Engineer: The target is a bacterial protein containing a methylated-DNA-[protein]-cysteine S-methyltransferase DNA binding domain, and the binder is an 89-residue minibinder.

The target sequence, possibly a single domain, is: MKQPGELYSTIYRLVRMVPPGRVATYGQIARLAGRCRARTVGYAMASVPPDRGIPWHRVVNSRGGISVRSDGRPCEAQRQMLESEGILFDPRGRIDLDAFGWNGPGPDGAPEGWPDNGVV

The starting binder is: MPVTINRRAKSAASVRRQLRAAGRDPRREDVSALIYALVILLVRKGRARVFGRDGIITVIYDGREYRIDLRGSTRAMVAALRRLIEAAE

Here is the predicted structure of the unmutated complex.
């Protein structure tokens, strides 16, 4: 069984593979990490040290929704970071996962192509 | 039949049909939904890059830039939507 620190390191490594302009779901990251629940990925994202360059903003729920603040409002910082990368939100504040979803790592473990819809 | 906007458009022609069905004075929210549907269609097909900020959507499509101001008048939004439909058809 993986130690908690090892699991978080695995999760962070996977999240780092998500290119700008793409999003992954908590469930997608959990499946890639193996023996991991989506809720655990959520805890790992909440625990990201601010100076480590882990793109936690690129992880969203299964409906394409971003994290919600304690006051119940969507996290504006996450939205702004995603918008700067070329992500478009629908009128309900959700992201179309077919349009912007990450396809997972490539055959050799590298990110599957960088999206061409980055910030210009 | 009530006008219901399909957010998962199959084609630009489908978006044009929905715009016509919305009538001469379409509601702002219906026009916004059609703009979204078309832009997402183009992104899904790998034909567009998109950037949204402060209510303005910029679409880079076929080497051209299309700016759509969702804060603008409904008439201006319809005009912008029609330009993008024509480019995508």
């Amino acid at each position: 069984m993986k130690q908690p620190g090892e699991l978080y390191s695995t999760i962070y490594r996977l999240v780092r593979m998500v290119p700008p302009g793409r999003v992954a779901t908590y469930g997608q990251i959990a499946r890639l990490a193996g023996r991991c629940r989506a809720r655990t990925v959520g805890y790992a994202m909440a625990s990201v040290p601010p100076d480590r360059g882990i793109p936690w903003h690129r992880v969203v729920n299964s409906r394409g929704g971003i994290s919600v603040r304690s006051d119940g409002r969507p996290c504006e910082a996450q939205r702004q970071m995603l918008e700067s990368e070329g992500i478009l939100f629908d009128p309900r504040g959700r992201i179309d996962l077919d349009a912007f979803g990450w396809n997972g790592p490539g055959p050799d473990g590298a990110p599957e192509g960088w999206p061409d819809n980055g910030v210009v | 039949m009530p006008v219901t906007i399909n957010r998962r458009a199959k084609s630009a022609a489908s978006v044009r049909r929905q715009l016509r069905a919305a009538g001469r004075d379409p509601r702002r929210e219906d026009v916004s939904a059609l703009i979204y549907a078309l832009v997402i269609l183009l992104v899904r097909k790998g034909r567009a890059r998109v950037f949204g900020r402060d209510g303005i959507i910029t679409v880079i499509y076929d080497g051209r830039e299309y700016r759509i101001d969702l804060r603008g008048s409904t008439r201006a939004m319809v005009a912008a939507l029609r330009r993008l439909i024509e480019a995508a058809e």

Where is the site?

Analyst: It spans the target's loop residues Gly86, Leu88 through Arg92, and Asp96, flanked by helical Arg79, Glu83, Ser84, Asp98, Ala99 and Phe100. All structures and binding effects here come from computation rather than measurement.

Engineer: The starting binder is our running best. What does the mutation R44N, in its second helix, do?

Analyst: It is predicted to diminish binding greatly. Binder Arg44 forms a salt bridge with target Asp96 and lies against Asp98 and Ala99. With asparagine, the binder has no reliable placement, probably because a short, neutral side chain supplies neither the charge nor the reach.

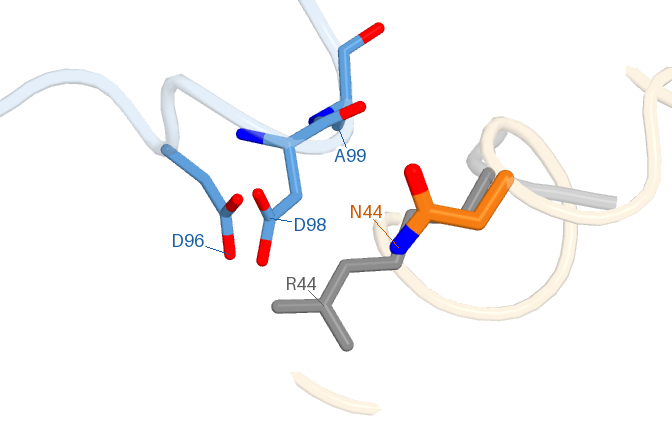
R44N near target Asp96, Asp98 and Ala99, with the old side chain gray, the new one orange and target residues blue. Dashes in these pictures mark polar contacts in a single prediction; the text goes by what most predictions agree on, which may be fewer bonds.

Engineer: What about I40R, on the same helix?

Analyst: Predicted affinity is far lower. Binder Ile40 rests against target Leu88, Asp96, Ala99 and Phe100, a largely nonpolar patch. Burying a charge there is likely costly, though the candidate's position is too uncertain to assign new contacts.

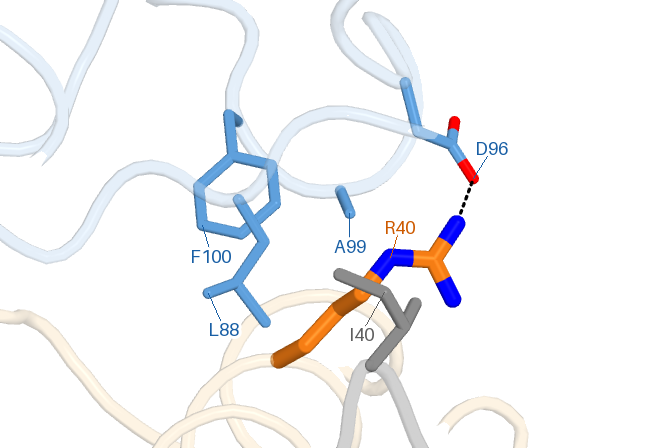
I40R with target Leu88, Asp96, Ala99 and Phe100.

Engineer: And R44F?

Analyst: That candidate comes out far behind in the prediction, with no dependable binding arrangement. Phenylalanine offers bulk but cannot replace the salt bridge to target Asp96, which suggests that size alone is insufficient here.

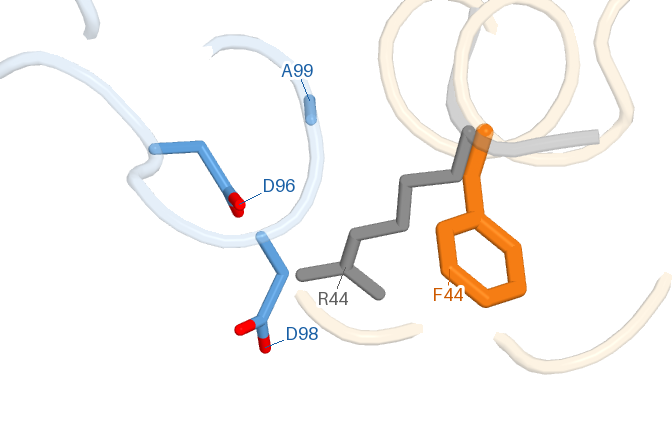
R44F laid onto the earlier design's pose, beside target Asp96, Asp98 and Ala99.

Engineer: How does Y36K, also in the second helix, fare?

Analyst: Its predicted affinity is much lower. Binder Tyr36 sits against target Leu88 and Asp90, whereas the lysine candidate cannot be placed with confidence. A slender, charged chain is presumably a poor substitute for a broad ring on this loop.

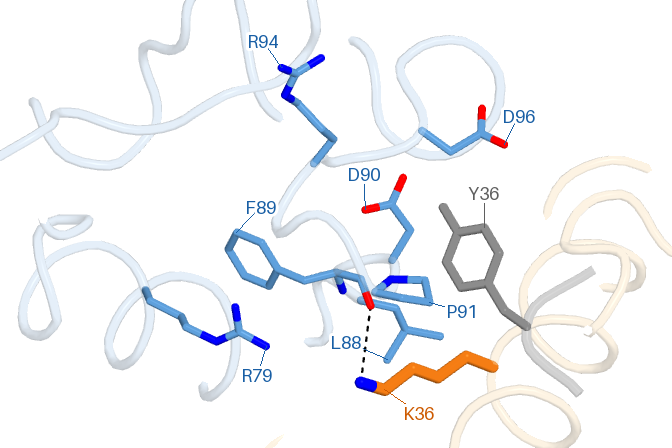
Y36K with target residues including Leu88, Phe89, Asp90 and Pro91.

Engineer: What happens with R44H?

Analyst: It comes out behind in the prediction, and its placement is uncertain too. Histidine is shorter than arginine and mostly uncharged at neutral pH, so it probably cannot sustain the pairing with target Asp96. The starting binder remains the running best.

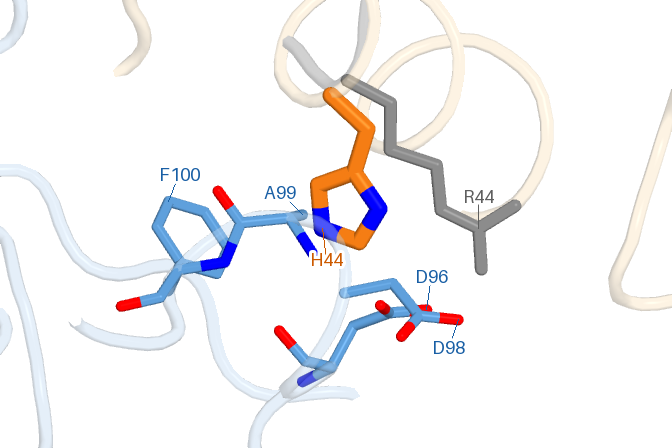
R44H laid onto the earlier design's pose, near target Asp96, Asp98, Ala99 and Phe100.

Engineer: What does A33D do, earlier in that helix?

Analyst: It is predicted to boost binding. Binder Ala33 has no consistent contact, while aspartate grazes target Pro91, and binder Tyr36 now also rests on that proline. The extra packing may help, as may a negative charge near target Arg92. A33D joins the running best.

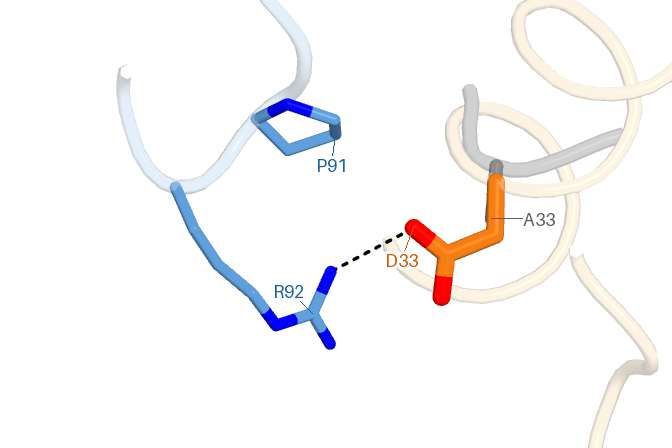
A33D beside target Pro91 and Arg92.

Engineer: And F51Q, in the binder's first strand?

Analyst: This candidate comes out ahead in the prediction. Phenylalanine lies against target Ser84, while glutamine only brushes Glu83 and Ser84. An amide may suit that polar edge better than a hydrophobic ring, though such light contacts leave the reason open. F51Q is carried forward with A33D.

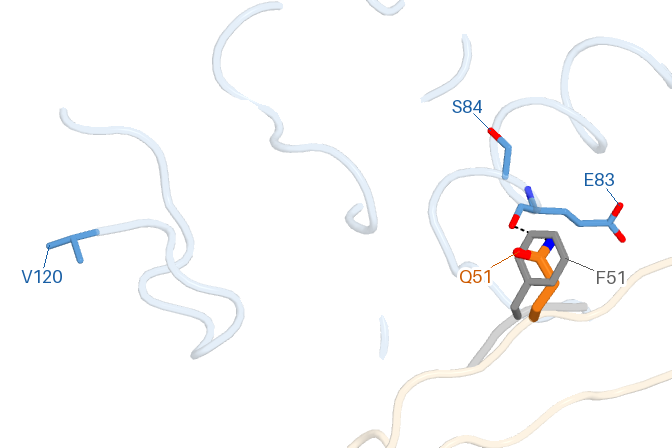
F51Q with target Glu83, Ser84 and Val120.

Engineer: What about R8E, in a loop near the binder's N-terminus?

Analyst: Predicted affinity is about the same. Binder Arg8 forms salt bridges with target Asp96 and Asp98, and glutamate keeps no lasting contact. However, binder Arg44 gains a bridge to Asp98, which may compensate. The running best keeps Arg8.

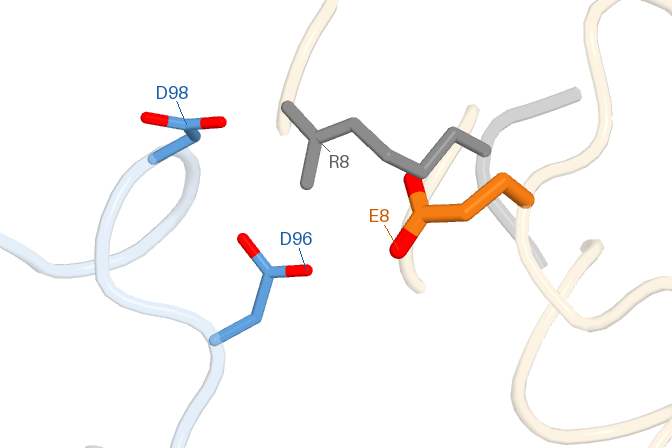
R8E near target Asp96 and Asp98.

Engineer: And R7V, next to it?

Analyst: That mutation is predicted to diminish binding. Binder Arg7 forms a salt bridge with target Asp90 and lies against Arg92 despite their like charges. Valine holds neither contact, suggesting that those interactions are worth more than the repulsion costs.

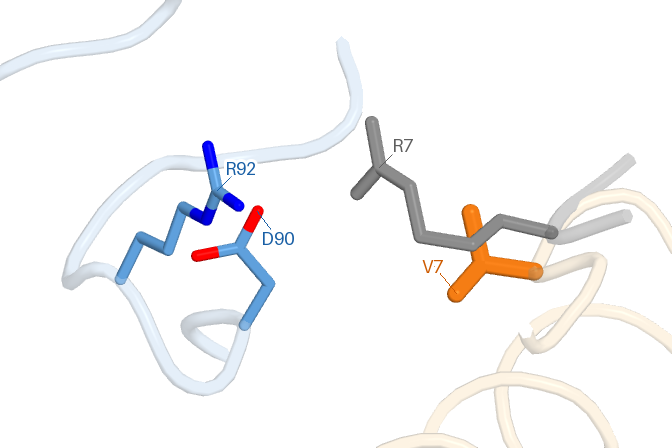
R7V near target Asp90 and Arg92.

Engineer: How does S32D, in the second helix, compare?

Analyst: It comes out behind the running best in the prediction. Serine just skims target Pro91, and aspartate sits more fully against it. Proline offers the carboxylate no charge partner or hydrogen-bond donor, so the closer contact may cost hydration for little return.

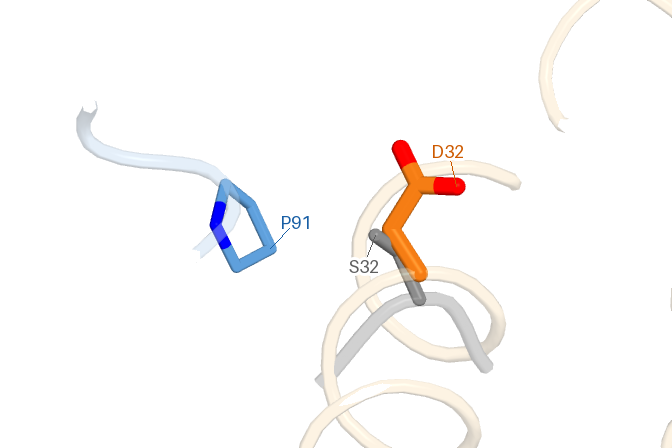
S32D beside target Pro91.

Engineer: What does G52K do in the first strand?

Analyst: Predicted affinity is higher. Glycine makes only faint contact with target Glu83 and Leu88. Lysine lies against Leu88, as binder Val50 now does, while binder Ile40 loses contact with target Ala99 and Phe100. Better coverage of Leu88 may outweigh both that loss and the like charge of nearby target Arg79. The running best now carries A33D, F51Q and G52K.

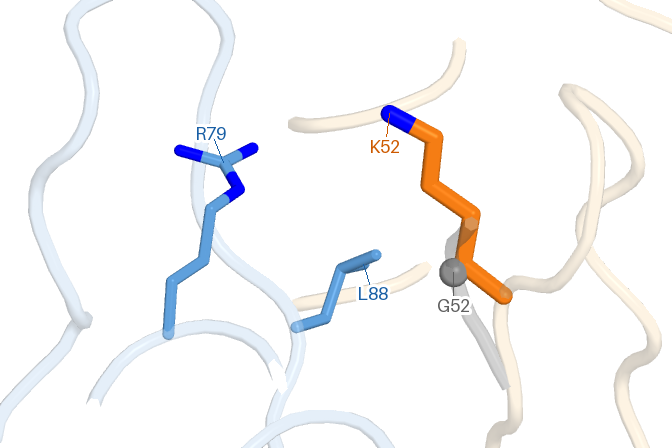
G52K with target Arg79 and Leu88.

Engineer: And S32I?

Analyst: It comes out roughly level in the prediction. Isoleucine, like serine, only grazes target Pro91, so its nonpolar bulk seems to find little use. Binder Tyr36 loses contact with target Phe89, and binder Ile57 with target Leu88, without an evident net cost. Ser32 stays.

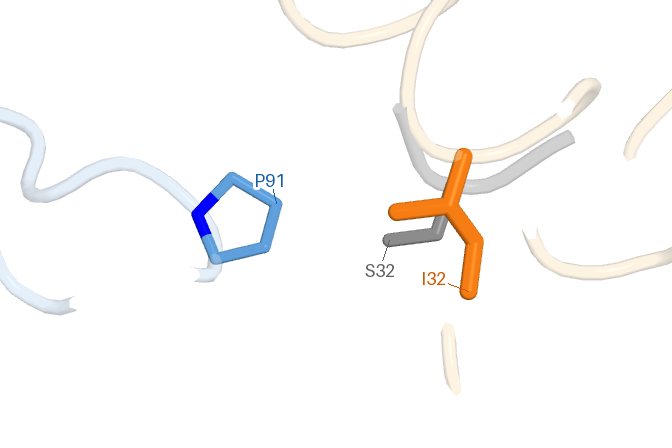
S32I beside target Pro91.

Engineer: What happens with Y36M?

Analyst: It is predicted to diminish binding sharply. In the running best, Tyr36 spans target Leu88, Phe89, Asp90 and Pro91, but methionine reaches only Leu88. Elsewhere, binder Asp33 loses a salt bridge to target Arg92, Val50 its contact with target Phe100, and Gln51 a hydrogen bond to the backbone of target Glu83. Together with Y36K, this suggests that the ring helps seat the whole interface.

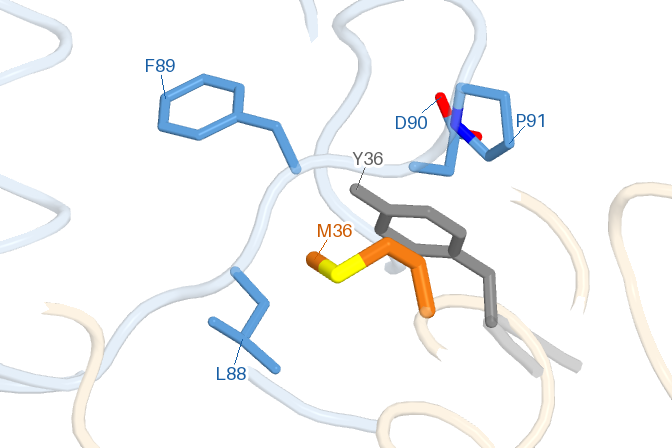
Y36M with target Leu88, Phe89, Asp90 and Pro91.

Engineer: How does K52I fare?

Analyst: Predicted affinity is far lower. Isoleucine keeps the contact with target Leu88, adds Glu83 and Gly86, and removes the like charge near Arg79. Binder Ile40 also regains target Ala99 and Phe100. However, binder Val50 trades target Leu88 and Phe100 for Gly86, and binder Asp33 loses its bridge to target Arg92. The branched side chain may shift the binder into a poorer fit.

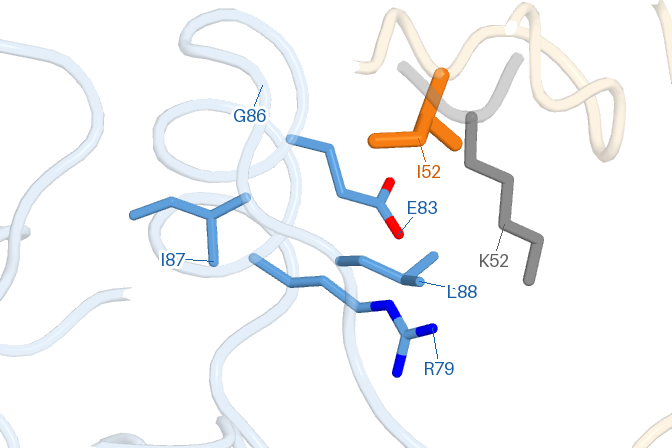
K52I among target Arg79, Glu83, Gly86, Ile87 and Leu88.

Engineer: And K52R?

Analyst: The candidate comes out behind in the prediction. Arginine stays close to target Arg79 but lacks lysine's contact with Leu88, and binder Gln51 loses its hydrogen bond to target Glu83. It appears to retain the repulsion without the compensating packing.

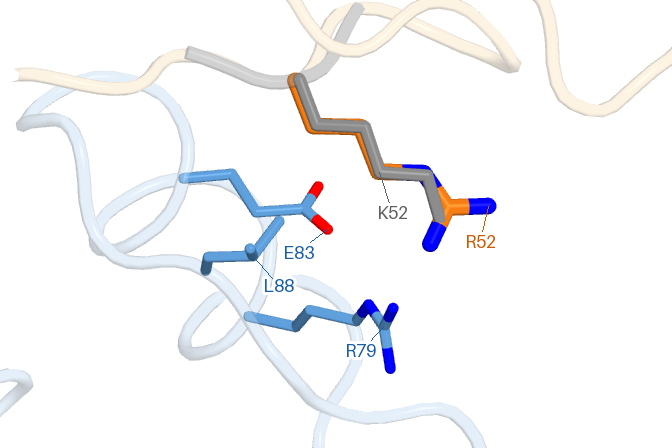
K52R with target Arg79, Glu83 and Leu88.

Engineer: What about R44W?

Analyst: Its predicted affinity is much lower. Tryptophan still lies against target Asp98 and Ala99, but the salt bridge to Asp96 is gone, along with binder Gln51's hydrogen bond. Like asparagine, phenylalanine and histidine, it lacks a far-reaching positive charge, the likely common cause.

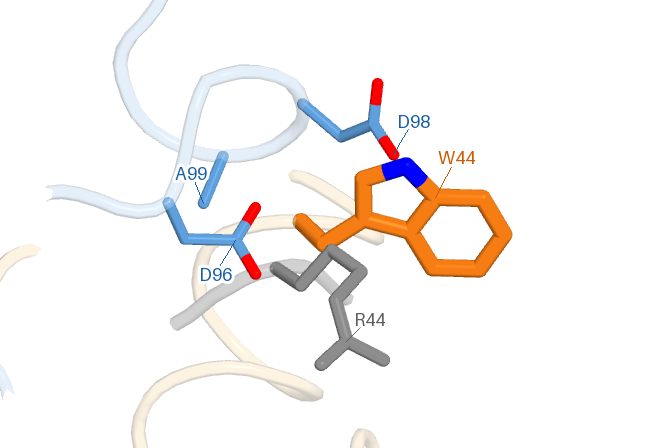
R44W beside target Asp96, Asp98 and Ala99.

Engineer: What does K52L do?

Analyst: It comes out far behind in the prediction. Leucine contacts target Leu88 as lysine does, but binder Ile57 loses its own contact there, and binder Gln51 no longer bonds to target Glu83. As with isoleucine, branching may disturb neighbors that a flexible lysine accommodates. Lys52 stays.

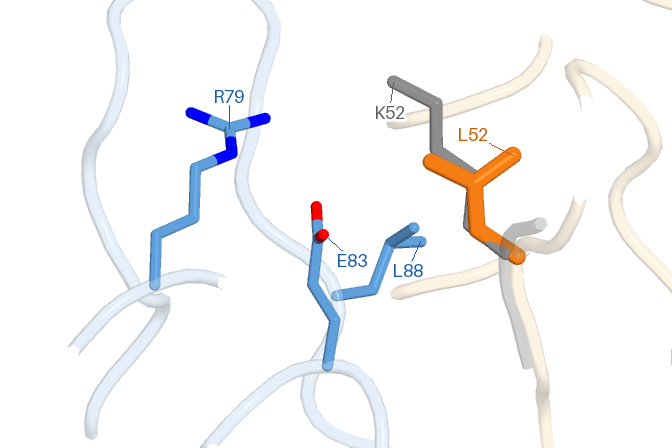
K52L with target Arg79, Glu83 and Leu88.

Engineer: Which candidate is best overall?

Analyst: The one combining A33D, F51Q and G52K, whose predicted affinity is far higher than the starting binder's and whose interface is modelled with confidence.

Its sequence is: MPVTINRRAKSAASVRRQLRAAGRDPRREDVSDLIYALVILLVRKGRARVQKRDGIITVIYDGREYRIDLRGSTRAMVAALRRLIEAAE

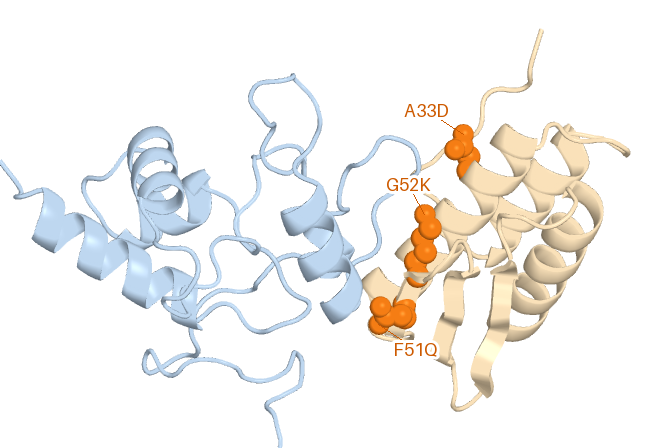
The whole final complex, with the target pale blue, the binder pale orange and side chains that differ from the start as orange spheres.

Engineer: So what does this target want from a binder?

Analyst: The predictions favor nonpolar coverage of target Leu88, Ala99 and Phe100, bordered by complementary charges. On the binder's helix, that means a tyrosine ring at 36 across the target loop, hydrophobic Val39, Ile40 and Val43, and a long, positive Arg44 reaching target Asp96. Aspartate at 33 pairs with target Arg92.

On the binder's strands, they favor Val50 and Ile57 against target Leu88, a polar Gln51 for the backbone of target Glu83, and an unbranched Lys52. In the binder's loop, Arg7 is worth keeping, whereas Arg8 tolerates charge reversal despite its salt bridges.

They disfavor trading the ring at 36 for lysine or methionine, putting arginine at 40, removing the charge at 44, placing aspartate at 32, and using isoleucine, leucine or arginine at 52. An added local contact is best judged alongside what the rest of the interface loses.